# Fitting a minibinder to a TetR-type regulator

The target is a Viridibacillus transcriptional regulator with a Firmicutes-type TetR C-terminal domain: MKEGLDPREIRSLESIKNAYFNMLTSSETISIKTLCESANITRPTFYKHYSSINELMDKFSEEMLNDLTSHIAVQQKMAIRDLSSTNLPENMVSLFKHIKDNHSFYERFLLQNRKTKFAKEFKRIIRSFVEEGIGAAQESGMTVIVPKDILIQYATGAFLEVIISWLADLDRYTPEELTEILLKISISGPYIEDIS

The starting design is an 84-residue minibinder: VSVAFFFLYAFYVASIPISSDDYEEQLRESDEIHAEGAALFVKLMRKNGASEEEIEQFRIVAKALNRRMKRRLKKRHLEELARQ

The two are predicted to dock like this:
């Protein structure tokens, strides 16, 4: 692998990224001018890396979604010897931790506007795993007795709405609590019958 | 169990990387990922009151997910051979 990147260019890319995400957490308008001022770079330096704010946004959206899928995998290498009391799928906890750690981006491009390119791709990722689970159930001999497109929409919509509702009030549940709630609903439903 | 439970399992196993470049080892890794994942999810099901019938149905679905993963590994392997 060639690692001939100019240290000044590495610093410029990091400065742009840090400035962008800091501006998301504030109510400042994000323009090339304000971003360059915040990153302490020139406009020519910005244009070496990006042609527009929209291109920058698209690249960071792609990075965010890649972090969503790949970042989770690293935390799930432990298996048989982990008989701890957590009993939670760590990749699901990591999913919600990722969203919480990047809440300003998710708030801007998922919560505040569901029609962004980012929101559409995020929904598509959720849908793909719903489809995989249904496919495996069918291969196991289970019969889908309702129109499959409605089932996919139902399951995808439920998960997406839980995430969006949580984004509106991130302090209400921790990532661990939300994971446990979703698992309980999925396994046995939301009710307990007090009859033995 | 709801359809969402199978989605959560599919997400869980898909997020664990297959690390080897060797096709036969990739198949063994897939088997290991699903064995460990199924054991974890069975524990969660028991903790939450799932019946043994529900657990057996889950094990069957988990095996189907492993077969689907192995088919994708085989397709990729055959594509790599075709490029040689």

The site is mostly helical. The binder's first helix lies against hydrophobic target residues, including M92, L95, F129 and I134. Its second helix reaches the target's P89 and I187, and its third runs along the target helix bearing E132, A136 and E139.

Every structure and outcome here is computed, and no binding has been measured. Each trial makes substitutions in the running best, which changes only when a variant is predicted to bind better.

## The first helix and the surface around target P89

With I16→N/F41→V, would the binder hold the target more firmly? No, far less firmly, according to the prediction. Binder I16 is a loop residue with no steady partner, while F41 in the second helix rests on target P89. The variant cannot be placed reliably on the target. Losing an aromatic ring against proline may matter, but either substitution could be responsible.

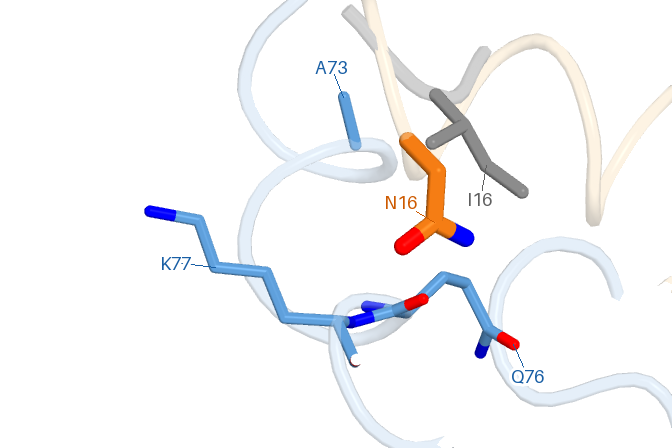
I16→N is overlaid on the earlier pose near target A73, Q76 and K77, with the old side chain gray, the new one orange and target residues blue. Here and below, any dashes link polar atoms that lie close in one sampled model; some don't hold up in repeat predictions, and the text doesn't count them.

Is F11→H/I16→L a gain or a loss for binding? Seemingly a loss, as modelled. From the first helix, binder F11 reaches into a pocket formed by target I72, N91, M92, L95 and F129. Polar histidine may suit this mostly oily setting poorly, though the variant's pose is uncertain and position 16 changes too.

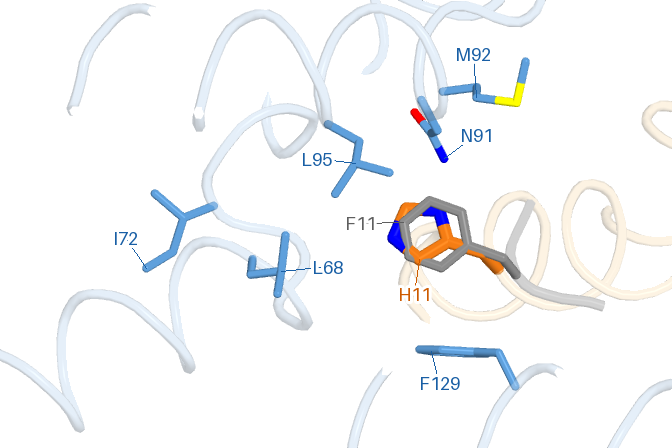
F11→H is shown among target I72, N91, M92, L95 and F129.

Does F11→L alone help or harm? It harms predicted binding. Leucine keeps the position hydrophobic, yet no dependable pose emerges. This suggests that the pocket responds to shape as well as greasiness.

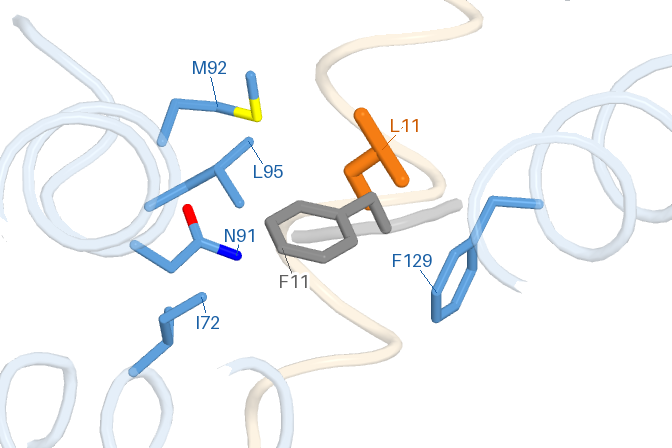
F11→L is overlaid on the earlier pose beside target I72, M92, L95 and F129.

Is it true that L40→P favors binding? No, it is expected to disfavor it. Binder L40 leans on target N87, and the variant has no trustworthy placement. Proline lacks the backbone hydrogen-bond donor that a helix uses, so it may distort the second helix.

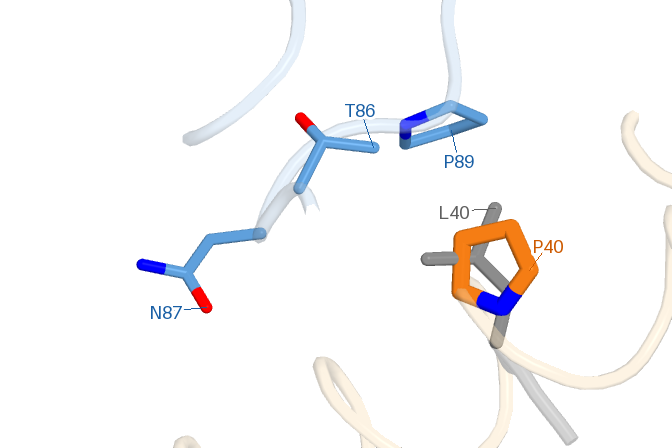
L40→P appears beside target T86, N87 and P89.

## Around target I187 and A136, and the binder's loops

Does A4→F/N48→Y cost anything in binding? No, the prediction is a gain, and both substitutions carry forward. In the first helix, binder A4 only grazes target S186, whereas F4 reaches target A155 and A158. In the second, Y48 keeps the contact N48 makes with target I187, lies against target K184 and hydrogen-bonds to target E180.

Binder V3 also picks up target A155, while binder L40 lets go of target N87. Both larger side chains plausibly fill unused space, but their contributions cannot be separated.

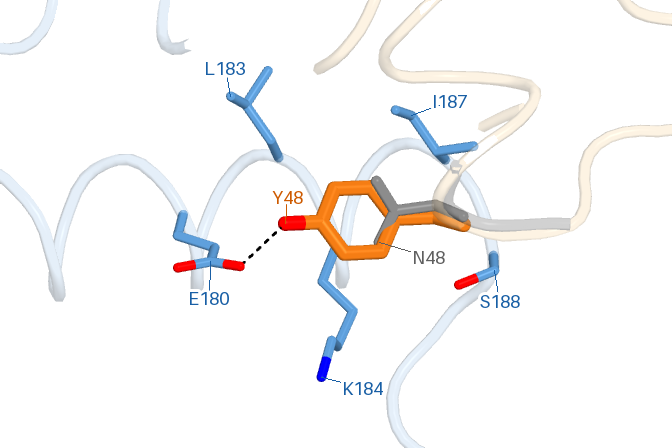
N48→Y is shown with target E180, K184, I187 and S188.

Does L65→M reduce affinity? No, predicted affinity increases, and M65 joins the running best. In the third helix, leucine and methionine both touch target E132 and A136, so the contacts do not explain the gain. Perhaps the flexible, unbranched methionine settles more comfortably against them.

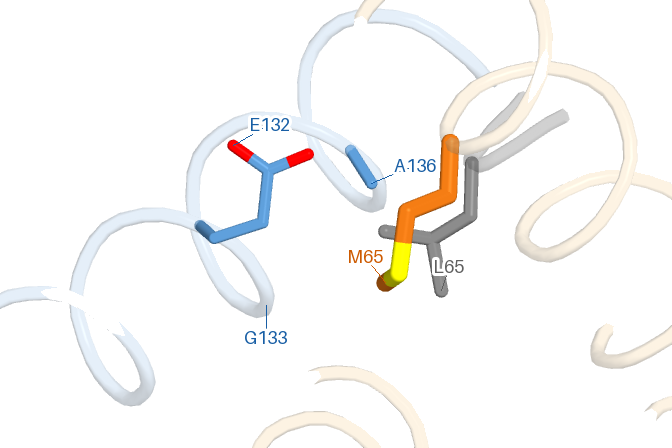
L65→M is shown opposite target E132, G133 and A136.

Would S19→E give the binder a firmer hold? No, the modelled hold is much weaker. Binder S19 sits in the loop after the first helix without a consistent target contact, and the variant's position on the target is unresolved. The contacts offer no explanation for so large a drop.

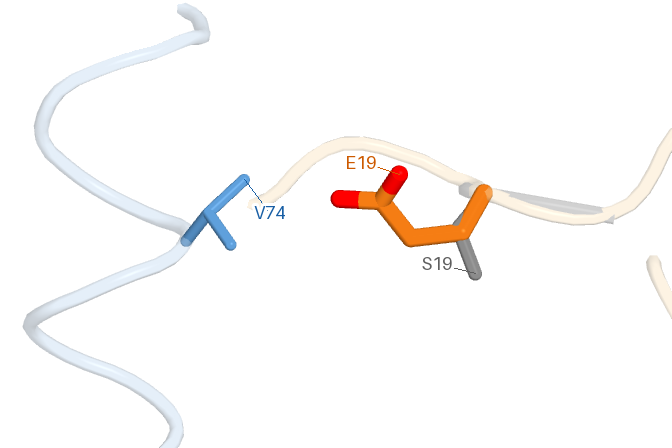
S19→E is overlaid on the earlier pose near target V74.

Does S2→I/A10→I come out as a gain or a loss? It comes out as a large predicted loss. Binder S2, just before the first helix, hydrogen-bonds to the backbone of target S186, and binder A10 sits against target E132. Isoleucine removes a hydroxyl at one position and adds bulk at the other. Either could upset the fit, but there is no reliable pose to show how.

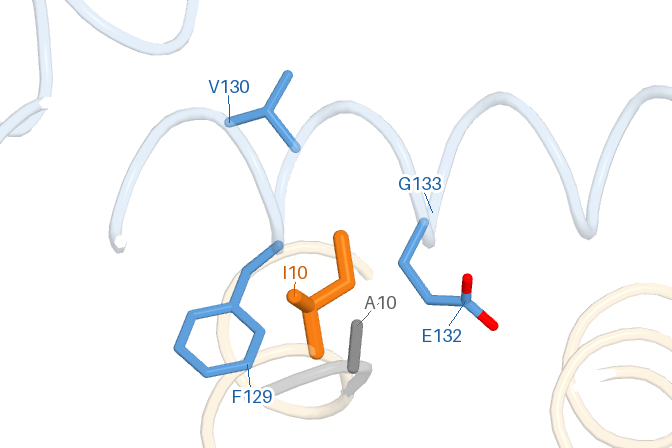
A10→I is overlaid on the earlier pose beside target F129, V130, E132 and G133.

Does I60→K/M65→R help or harm? It greatly harms computed binding. In the third helix, I60 touches target S140, and M65 touches target E132 and A136. Positive charges might seem a good match for this acidic helix, yet the variant finds no convincing placement. One possible reason is the cost of partly burying a charge where a nonpolar side chain fits.

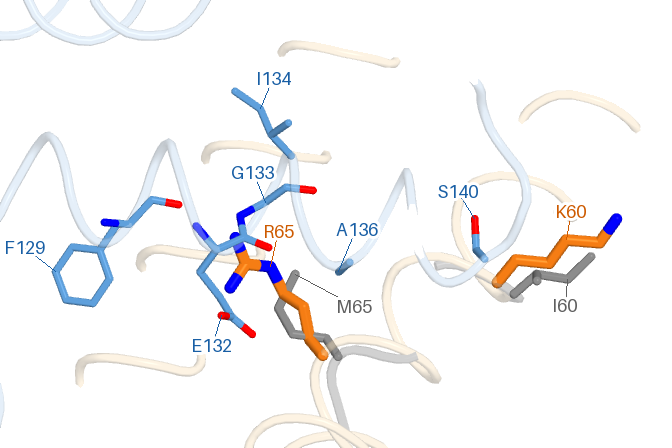
I60→K/M65→R is overlaid on the earlier pose along target E132, A136 and S140.

## The binder's aromatic positions

Is it true that F11→V/Y12→T favors binding? No, predicted binding is about the same, and the running best stays. Binder V11 retains target M92 and F129, gives up L95 and makes a backbone hydrogen bond to N91. Binder T12 keeps tyrosine's contact with target P89 and the backbone bond to N91, but no longer nestles against N91.

Elsewhere, binder S15 gains target F129, and binder E32 and I33 gain target I80. Binder S2 loses a hydrogen bond to target S186, and binder L44 leaves target P89. The new contacts may offset the lost ones.

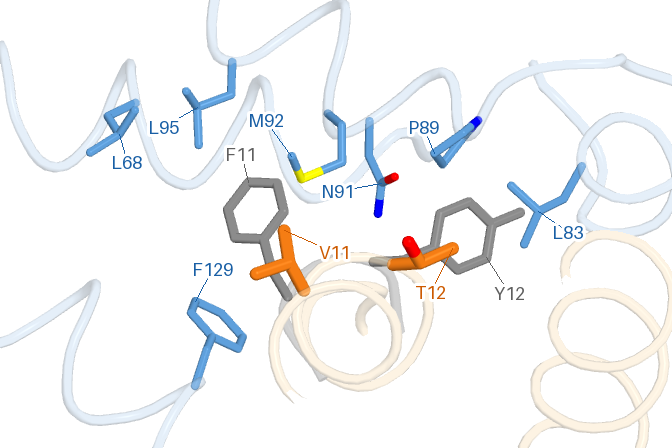
F11→V/Y12→T is shown with target P89, N91, M92, L95 and F129.

Is there a binding cost to F6→L/I60→Q? No, binding is expected to improve, and both substitutions are kept. Binder F6 touches target G133, A137 and M142, while L6 retains only G133. Binder Q60 merely brushes target S140, where I60 makes fuller contact. Binder S2 also loses its backbone-to-backbone bond with target S186, and binder L8 leaves target L183. These losses do not explain the gain, though relief of crowding is a possibility.

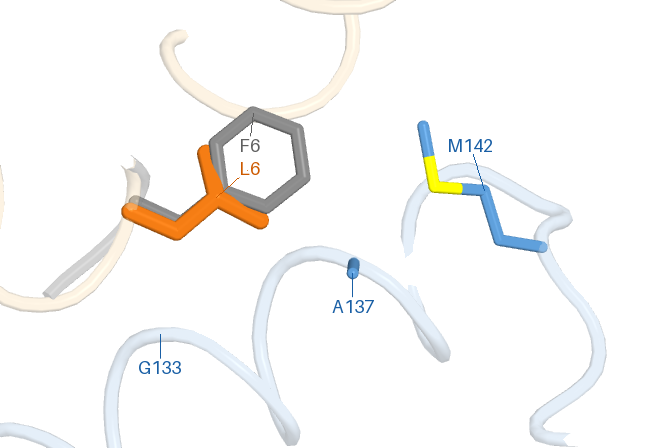
F6→L appears beside target G133, A137 and M142.

Does F41→D/K47→A reduce affinity? Yes, predicted affinity falls sharply. In the second helix, F41 covers target P89, while K47 only skims target E180. The variant cannot be positioned with any certainty. Aspartate would put a charge against a nonpolar ring, and the earlier pair containing F41→V also fares badly, though neither trial isolates position 41.

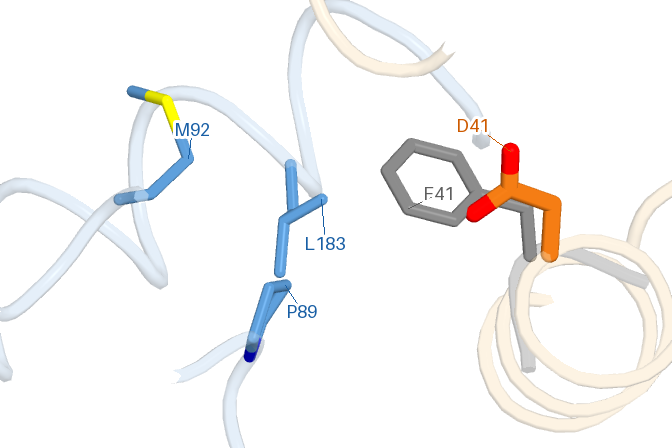
F41→D is shown near target P89, M92 and L183.

## The third helix and the target's glutamates

Would V1→I/R68→Y make the binder hold on more firmly? No, less firmly in the prediction. At the binder's tip, either side chain at position 1 hardly reaches target M142. Binder R68, however, forms salt bridges with target E132 and E139 and lies across G135 and A136. Y68 touches only E132, and binder A10 and M65 both lose that glutamate. The missing charge pairing is the likelier cause, although it is not tested alone.

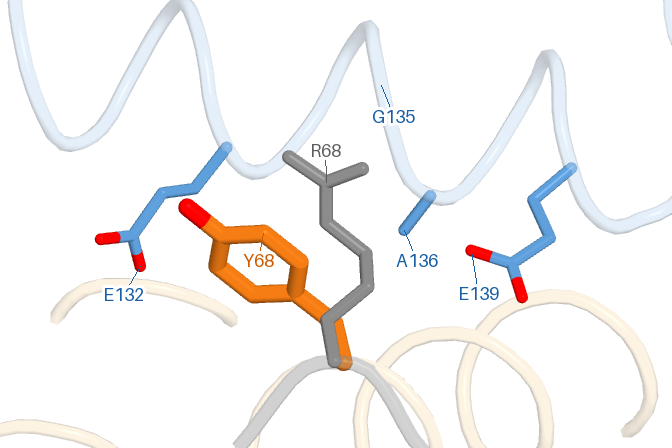
R68→Y is shown with target E132, G135, A136 and E139.

Is V61→Y/A64→Y a gain or a loss? It is a large loss in modelled binding. Binder Y61 keeps target A136 and A137 but trades M142 for G133, while binder Y64 keeps target E139 and S140 but loses A136. Binder S2 regains its backbone bond to target S186, but binder L6 and A10 lose target G133 and F129, respectively. The two bulky rings may wedge apart helices that small side chains allow to sit close.

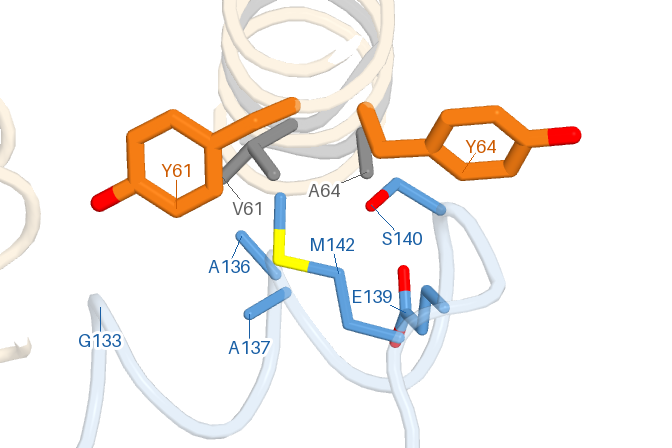
V61→Y/A64→Y is shown along target G133, A136, A137, E139, S140 and M142.

## The first helix and its following loop

Does F5→V/S19→E help or harm? It helps predicted binding, and the pair enters the running best. Binder V5 touches target S186 and I187 just as F5 does, and binder E19 forms a salt bridge with target K77, where serine has no steady partner. Binder V1, F11 and Y12 gain target M142, N91 and Q76, respectively, while Y12 loses its backbone bond to N91.

S19→E alone is strongly unfavorable in an earlier design, so its effect probably depends on the surrounding sequence. A smaller residue at position 5 might let the helix settle so that the loop reaches the lysine, but neither substitution can take sole credit.

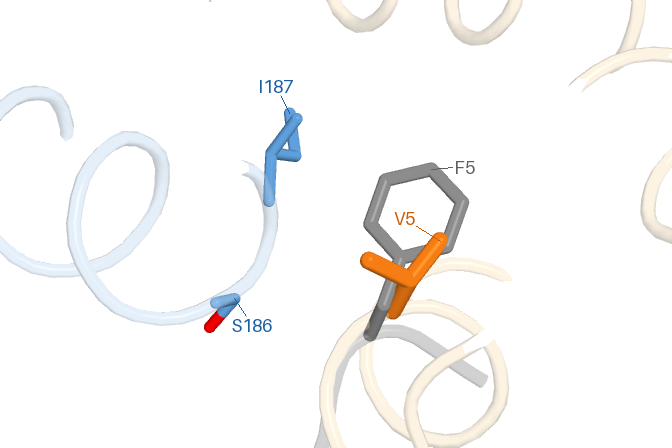
F5→V appears beside target S186 and I187.

Is it true that F11→L favors binding in this running best? No, it is again predicted to disfavor it. Binder F11 contacts target I72, N91, M92, L95 and F129, whereas L11 keeps only F129. Binder Y12 recovers its backbone bond to target N91, but the salt bridge from binder E19 to target K77 disappears. Leucine seems to fit the pocket less well, with effects extending to the loop.

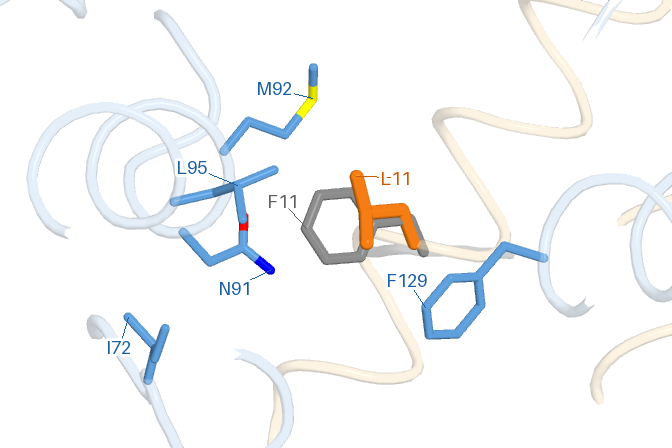
F11→L is shown among target I72, N91, M92, L95 and F129.

## The whole interface

The overall best design carries A4→F/F5→V/F6→L/S19→E/N48→Y/I60→Q/L65→M. It is predicted to bind far better than the start, and its interface is modelled with confidence.

Its sequence is: VSVFVLFLYAFYVASIPIESDDYEEQLRESDEIHAEGAALFVKLMRKYGASEEEIEQFRQVAKAMNRRMKRRLKKRHLEELARQ

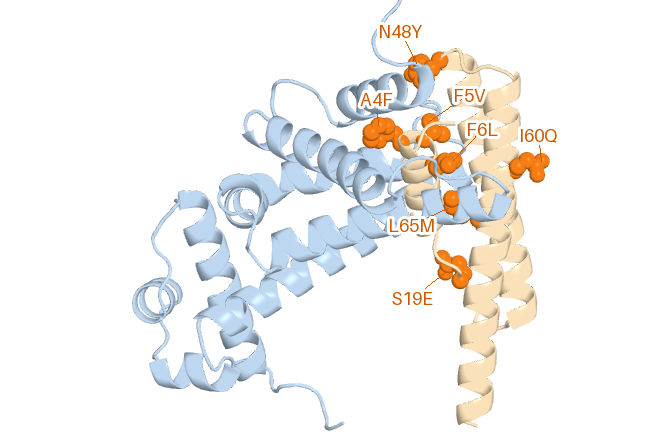
The final complex shows the target in pale blue and the binder in pale orange, with side chains that differ from the start as orange spheres.

The predictions favor a hydrophobic first helix of mixed sizes, with aromatic F4, F7 and F11 alongside smaller V5 and L6. At binder position 11, phenylalanine beats leucine, although valine paired with T12 does about as well as the original aromatic pair. In the second helix, they favor F41 over target P89 and a tyrosine at 48 that can both pack and hydrogen-bond. Binder E19 can pair with target K77, but appears to depend on its context.

Along the third helix, the favored pattern is small side chains at 61 and 64, methionine at 65, and arginine at 68 between target E132 and E139. Many of these preferences rest on paired substitutions. With that caution, the predictions argue against proline at binder position 40, a small or charged residue at 41, isoleucines at 2 and 10, positive charges at 60 and 65, and bulky rings at 61 and 64.